# Designing a minibinder for a YCII-related domain

A surface rich in glycine, proline and nonpolar side chains poses a chemical problem: it offers few charges to pair with, so a binder must rely largely on shape and on hydrogen bonds to exposed backbone. Here that surface belongs to a YCII-related domain-containing protein from an Actinomycetes bacterium, and the binder is a helical protein of 69 residues. Nothing has been measured at the bench, and every structure and outcome below is a computer prediction.

Target sequence: MAQFLLSVHAVAGNPPPSMAVIEQMYADVGSFNTDLMAAGSFVFGGGLQPANESTVVDATGDQPTVRDGVRTTGPETLGGFWVIDVADPDTAQQWAIRASRACAGPIEVRPFQPEA

Starting binder: SKEEISLAALIFSMALQAQFVLSPEESKEFLDLLREAIETGDYDELIEFLSNEEALRPYGDELRRYARQ

The binder's first helix lies across the target's strands, its second meets the target helix bearing Met19, Ile22 and Tyr26, and its fourth rests near target Gln49 and Pro50. Each variant makes substitutions in the reference, the best design so far, and is compared with it.

## The edges of the interface

L34V leaves the prediction essentially unchanged, and the starting design remains the reference. Leu34, in binder helix 2, touches target Met19 and Ile22. The shorter valine reaches only Met19, which appears to suffice.

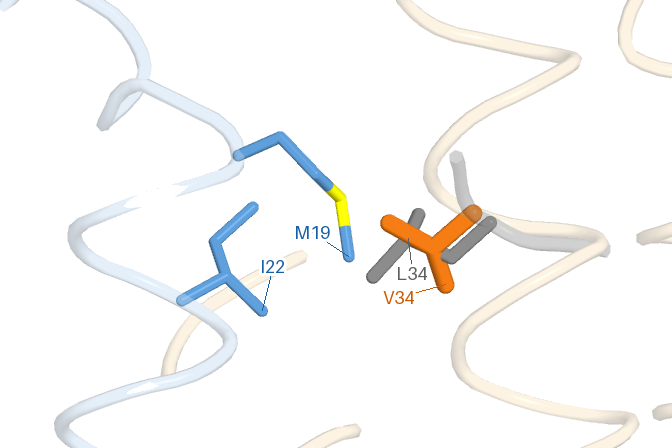
L34V beside target Met19 and Ile22, with the old side chain gray, the new one orange and target residues blue. Here and below, any dashes link polar atoms that lie close in one sampled model; the text follows the consensus of the predictions, so the two can differ.

K2R, S6D and Y59F together come out ahead in the prediction and become the reference. Binder position 2 loses its salt bridge to target Glu53, and Asp6 only grazes target Ala12. Phe59 still lies against target Gln49 and Pro50 but lacks the hydroxyl that bonded to the Leu48 backbone. These losses do not explain the gain.

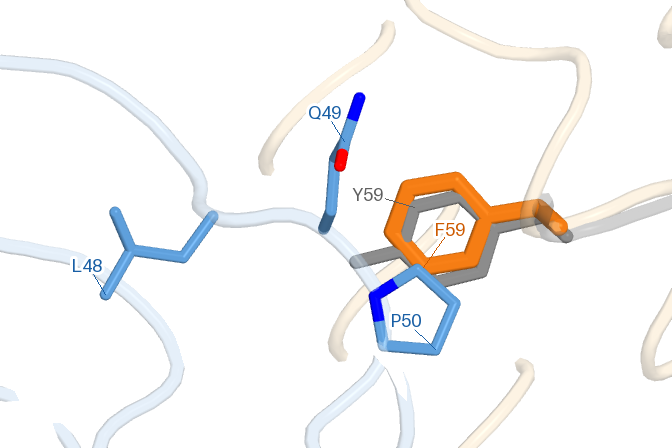
Y59F with target Leu48, Gln49 and Pro50.

## The end of helix 1 and its neighbors in helix 2

Q19A is predicted to weaken binding sharply. Binder Gln19 lies along target Tyr26, Val29 and Gly30, and alanine no longer reaches Gly30. Glycine leaves room on a helix surface, and a longer side chain is probably needed to fill it.

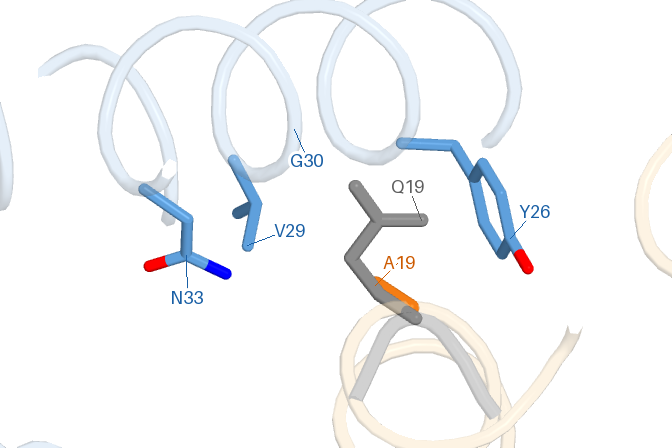
Q19A with target Tyr26, Val29, Gly30 and Asn33.

F20L with L31Q also falls far behind in silico. Binder Phe20 covers target Asn33, Phe42, Gly45, Gly46 and Trp82, whereas leucine keeps only Gly46. A flat ring plausibly suits this glycine floor better than a branched chain. Polar Gln31 also loses target Met19, so either substitution could be responsible.

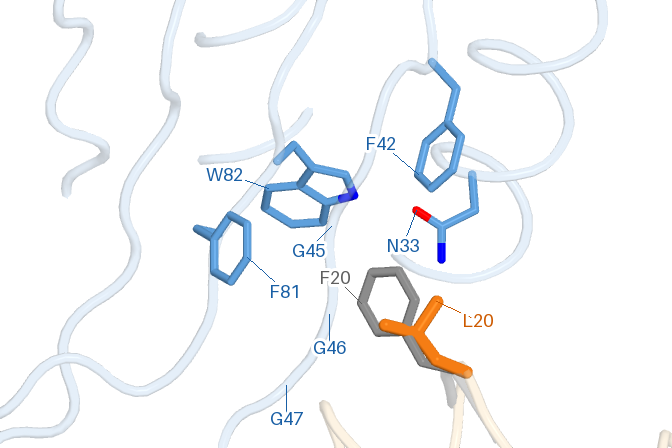
F20L with target Asn33, Phe42, Gly45, Gly46 and Trp82.

I38Y outperforms the reference in silico and is carried forward. Ile38, in binder helix 2, barely reaches target Met19 and Ile22. Tyrosine settles against both and against Ser18, and hydrogen-bonds to the Pro17 backbone. Its long ring and polar tip seem well matched to a nonpolar patch bordered by exposed backbone.

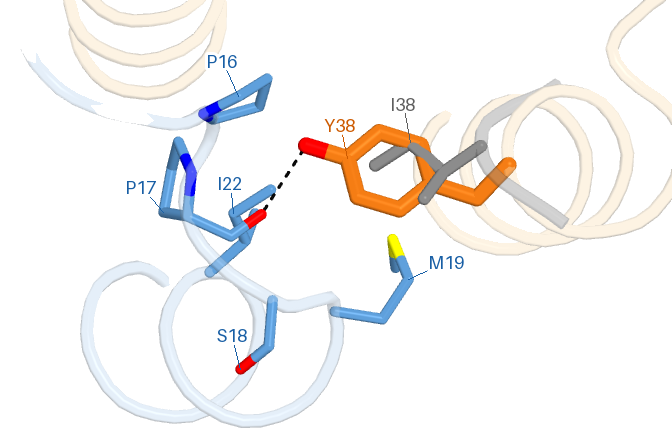
I38Y with target Pro17, Ser18, Met19 and Ile22.

I11F with F20M comes out behind in the prediction. Binder Phe11 adds target Pro17 to its Ile22 contact, but flexible Met20 holds only Gly46, giving up Asn33, Gly45 and Trp82. Losing the ring at position 20 is the likelier cause, though it is not isolated.

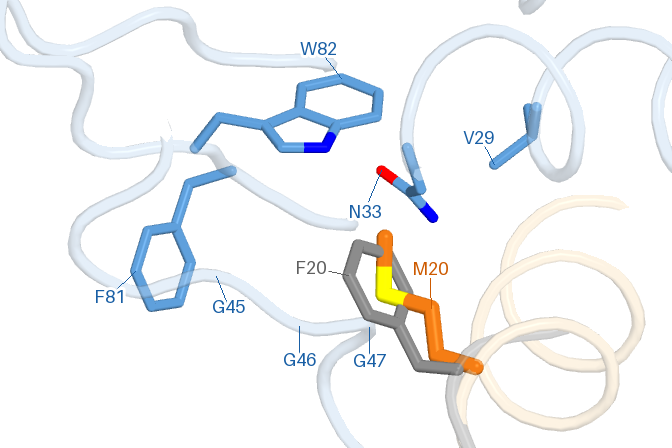
F20M with target Asn33, Gly45, Gly46 and Trp82.

## Along helix 1

A9V makes no appreciable difference to the prediction and is not kept. Binder Ala9 skims target Ala10 and Val11, while valine touches both and Ala12. Added contact need not bring added benefit.

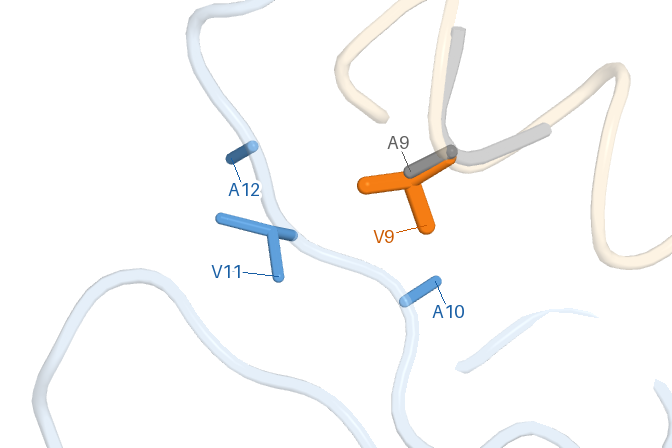
A9V with target Ala10, Val11 and Ala12.

L7F with Q19Y performs on a par with the reference, which stays. Binder Phe7 meets target Pro16 as leucine did. Tyr19 retains target Tyr26, Val29 and Gly30 and hydrogen-bonds to the Gly30 backbone, so another long side chain with a polar end can apparently stand in for glutamine.

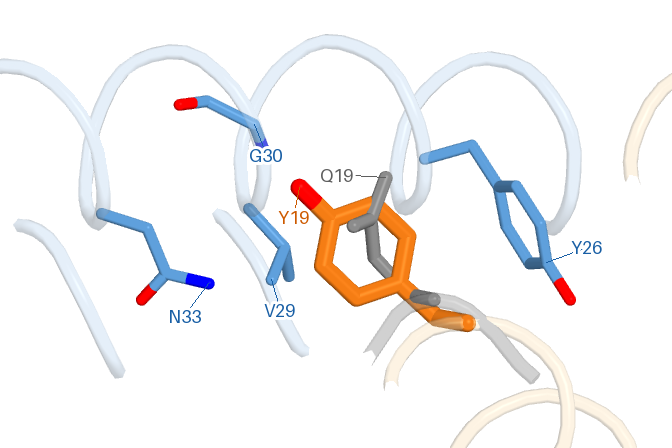
Q19Y with target Tyr26, Val29, Gly30 and Asn33.

A8L, L16S and Q19F together underperform badly in silico. The binder shifts, and its Leu8 meets target Pro16, Ser18 and Met19, where alanine touched Asn14. Small, polar Ser16 loses the hold leucine had on target Val29 and Gly47. Phe19 trades target Gly30 for Asn33 and lacks the hydrogen bond to the Tyr26 backbone. The cost cannot be assigned to any one substitution.

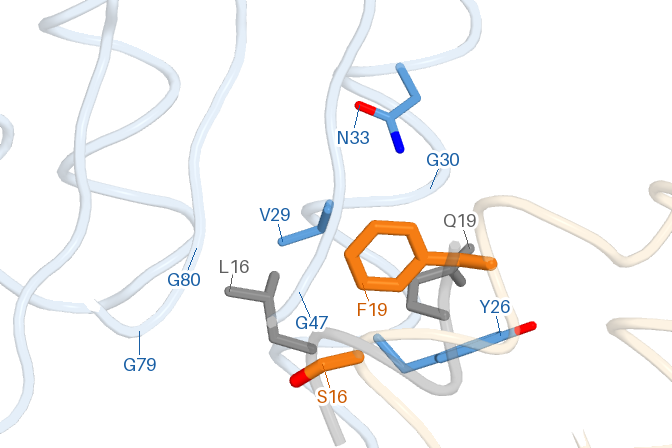
Q19F and L16S with target Tyr26, Val29, Gly30, Asn33 and Gly47.

S13D with A15V is predicted to strengthen binding, and the pair enters the reference. Binder Asp13, like serine, only brushes the target near Ala10 and Gly79. Val15 fits against target Ile22 and Met25, which alanine scarcely reached. Filling this nonpolar gap is a plausible explanation, although valine is not tested alone.

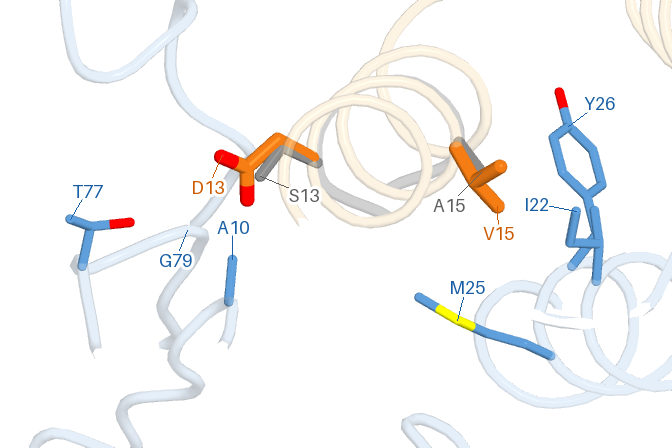
A15V and S13D with target Ala10, Ile22, Met25 and Gly79.

## Around the target's Tyr26

L7W with A18W comes out far behind in the prediction. Binder Trp7 still touches target Pro16. Ala18 sat against target Tyr26 and hydrogen-bonded to it through its own backbone. Trp18 adds target Ile22 but loses that bond, and binder Gln19 leaves target Gly30. The indole may be too bulky for so close an approach.

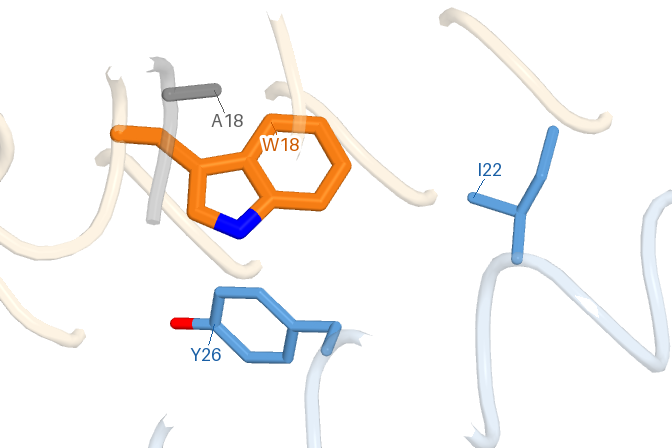
A18W with target Ile22 and Tyr26.

F30Y, L31M and P58A together underperform in silico. Binder Tyr30 stays on target Tyr26, Met31 exchanges target Met19 for Ile22 and Glu23, and Ala58 loses target Gln49. The bond from binder Ala18 to target Tyr26 also disappears, suggesting that the fit around this ring is easily disturbed.

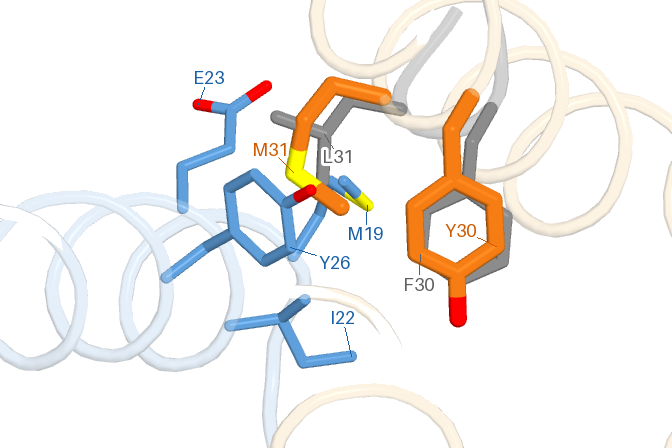
L31M and F30Y with target Met19, Ile22, Glu23 and Tyr26.

## The target's strands and loops

E3R, D6E and D13M are jointly predicted to weaken binding. Binder position 3 makes no lasting contact before or after. Glu6 loses aspartate's contact with target Ala12 and its hydrogen bond to the Gly13 backbone, perhaps because it is too long. Met13 gains packing on target Ala10 and Gly79, but the variant trails nonetheless.

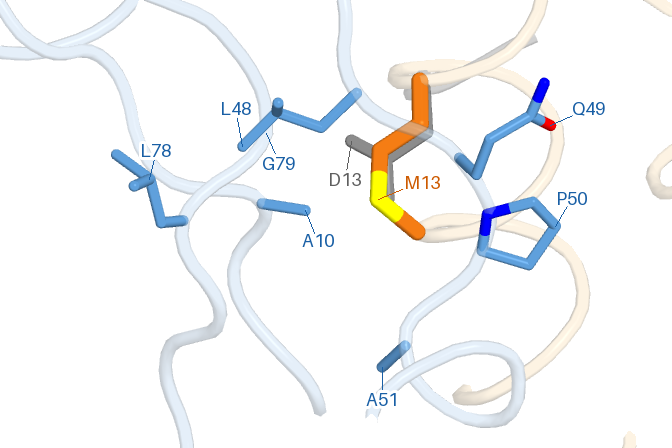
D13M with target Ala10 and Gly79.

L10F, F20E and L34N together fall far behind in the prediction. Binder Phe10 loses target Pro50, Glu20 barely meets the target's glycine floor, and Asn34 slips from target Met19 and Ile22. Putting charged or polar groups where nonpolar ones were packed is probably costly, since they must shed water with little in return.

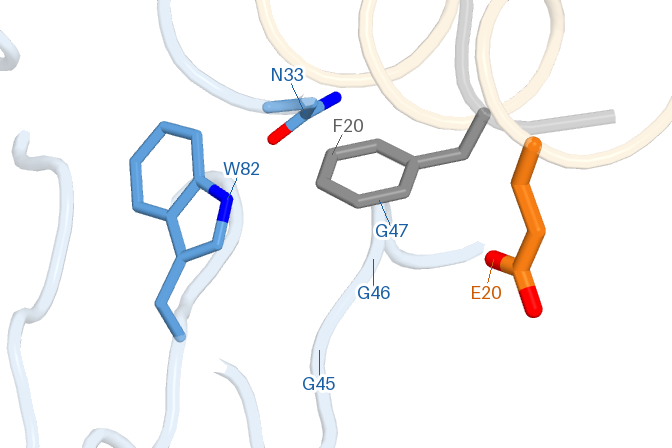
F20E with target Asn33, Gly45, Gly46, Gly47 and Trp82.

A9F, A55T and F59L underperform as a group in silico. Binder Phe9 gains packing on target Ala10, Val11, Ala12 and Thr77, and Thr55 preserves a backbone hydrogen bond to target Gln49. Leu59 keeps target Pro50 but loses Gln49, while binder Val15 leaves target Ile22. These losses may outweigh the new packing.

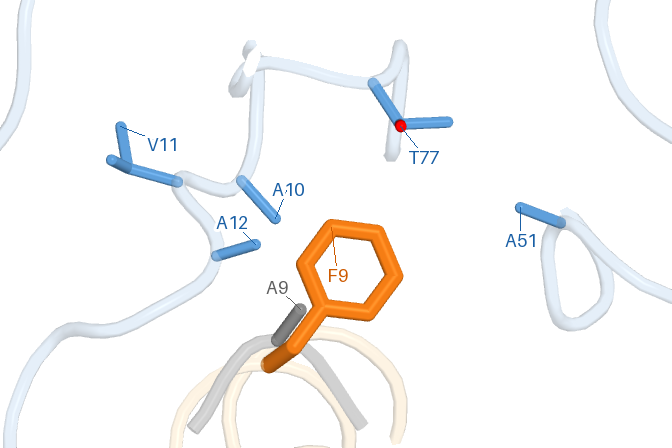
A9F with target Ala10, Val11, Ala12 and Thr77.

F20L with S27Y comes out far behind, with no reliable predicted placement of the binder. The new contacts therefore cannot be read. In the reference, binder Phe20 covers the glycine floor and the small Ser27 hydrogen-bonds to target Tyr26, so both regions may be disrupted.

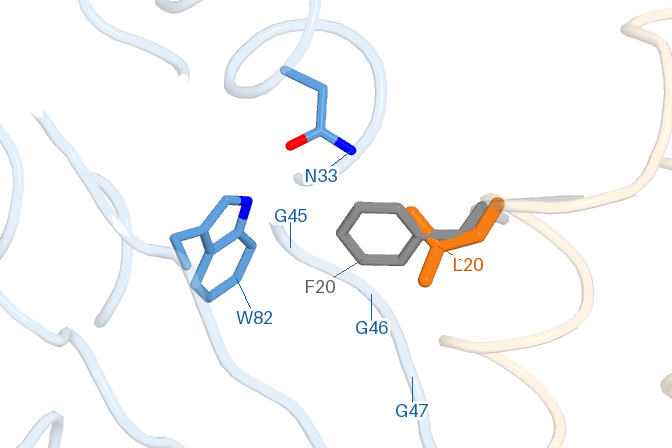
F20L, with the variant laid onto the earlier design's pose, beside target Asn33, Gly45, Gly46 and Trp82.

E3R with D13E is level with the reference in silico and is not adopted. Binder Arg3 just brushes target Asn52. The longer Glu13 reaches target Ala10 and hydrogen-bonds to the Ala51 backbone, but binder Ile11 and Leu16 lose target Pro17 and Met25 respectively, possibly cancelling any benefit.

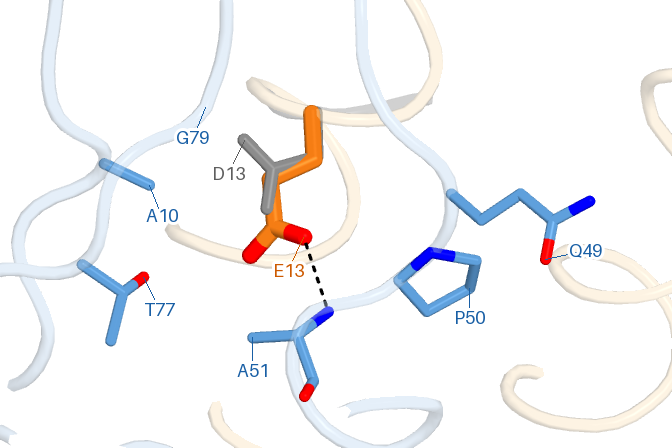
D13E with target Ala10 and Ala51.

L10F alone has no clear predicted effect and is not kept, although binder position 10 again loses target Pro50. That contact seems dispensable, which points to F20E, L34N or both as the source of the earlier triple variant's decline.

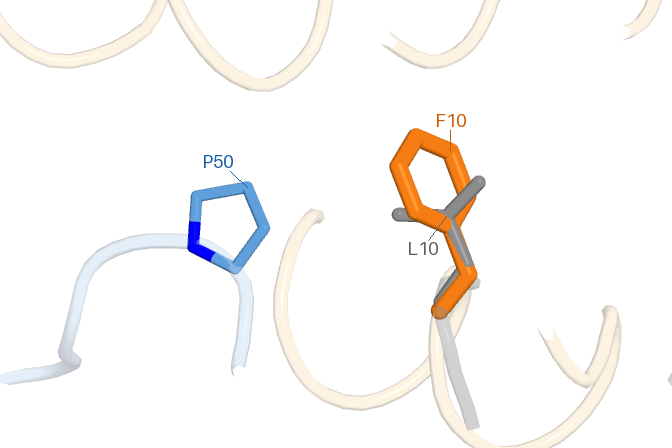
L10F beside target Pro50.

## The core of helix 2

F30I is predicted to weaken binding greatly. Binder Phe30 rests against target Tyr26, and isoleucine makes no lasting target contact. Binder Ala18 also loses its packing and hydrogen bond with Tyr26, and Gln19 leaves target Gly30. The phenyl ring probably supports this whole cluster.

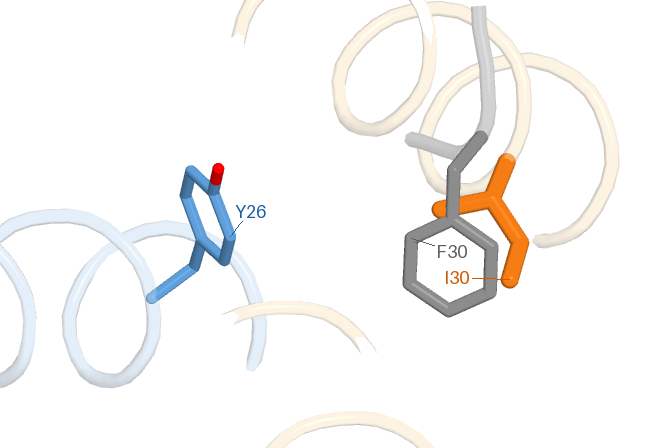
F30I beside target Tyr26.

## What the target asks of a binder

The best design carries K2R, S6D, S13D, A15V, I38Y and Y59F. It comes out far ahead of the start in the prediction, with a confidently modelled interface.

Final binder: SREEIDLAALIFDMVLQAQFVLSPEESKEFLDLLREAYETGDYDELIEFLSNEEALRPFGDELRRYARQ

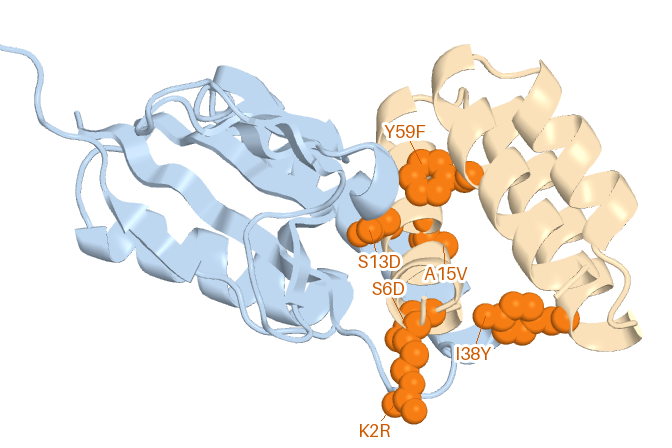
The whole final complex, with the target pale blue, the binder pale orange and side chains that differ from the start as orange spheres.

The predictions favor enclosing target Tyr26 with binder Phe30, Leu31 and the small Ala18 and Ser27, and spanning target Val29 and Gly30 with glutamine or tyrosine at binder position 19. They favor Phe20 over the target's glycine floor: every variant replacing it falls behind, though always with other substitutions present.

On the patch formed by target Met19, Ile22 and Met25, the models favor nonpolar binder residues such as Val15 and Leu34, with Tyr38 reaching the neighboring backbone. Binder Phe12 on the target's strands and Phe59 by target Pro50 complete the main packing, although Phe12 is never varied.

The predictions argue against shrinking binder position 19 or removing the ring at 30 and, less directly, against bulk at 18 and 27 or polar groups at 16, 20, 31 and 34. Extra contacts at binder positions 9 and 13 bring no evident gain.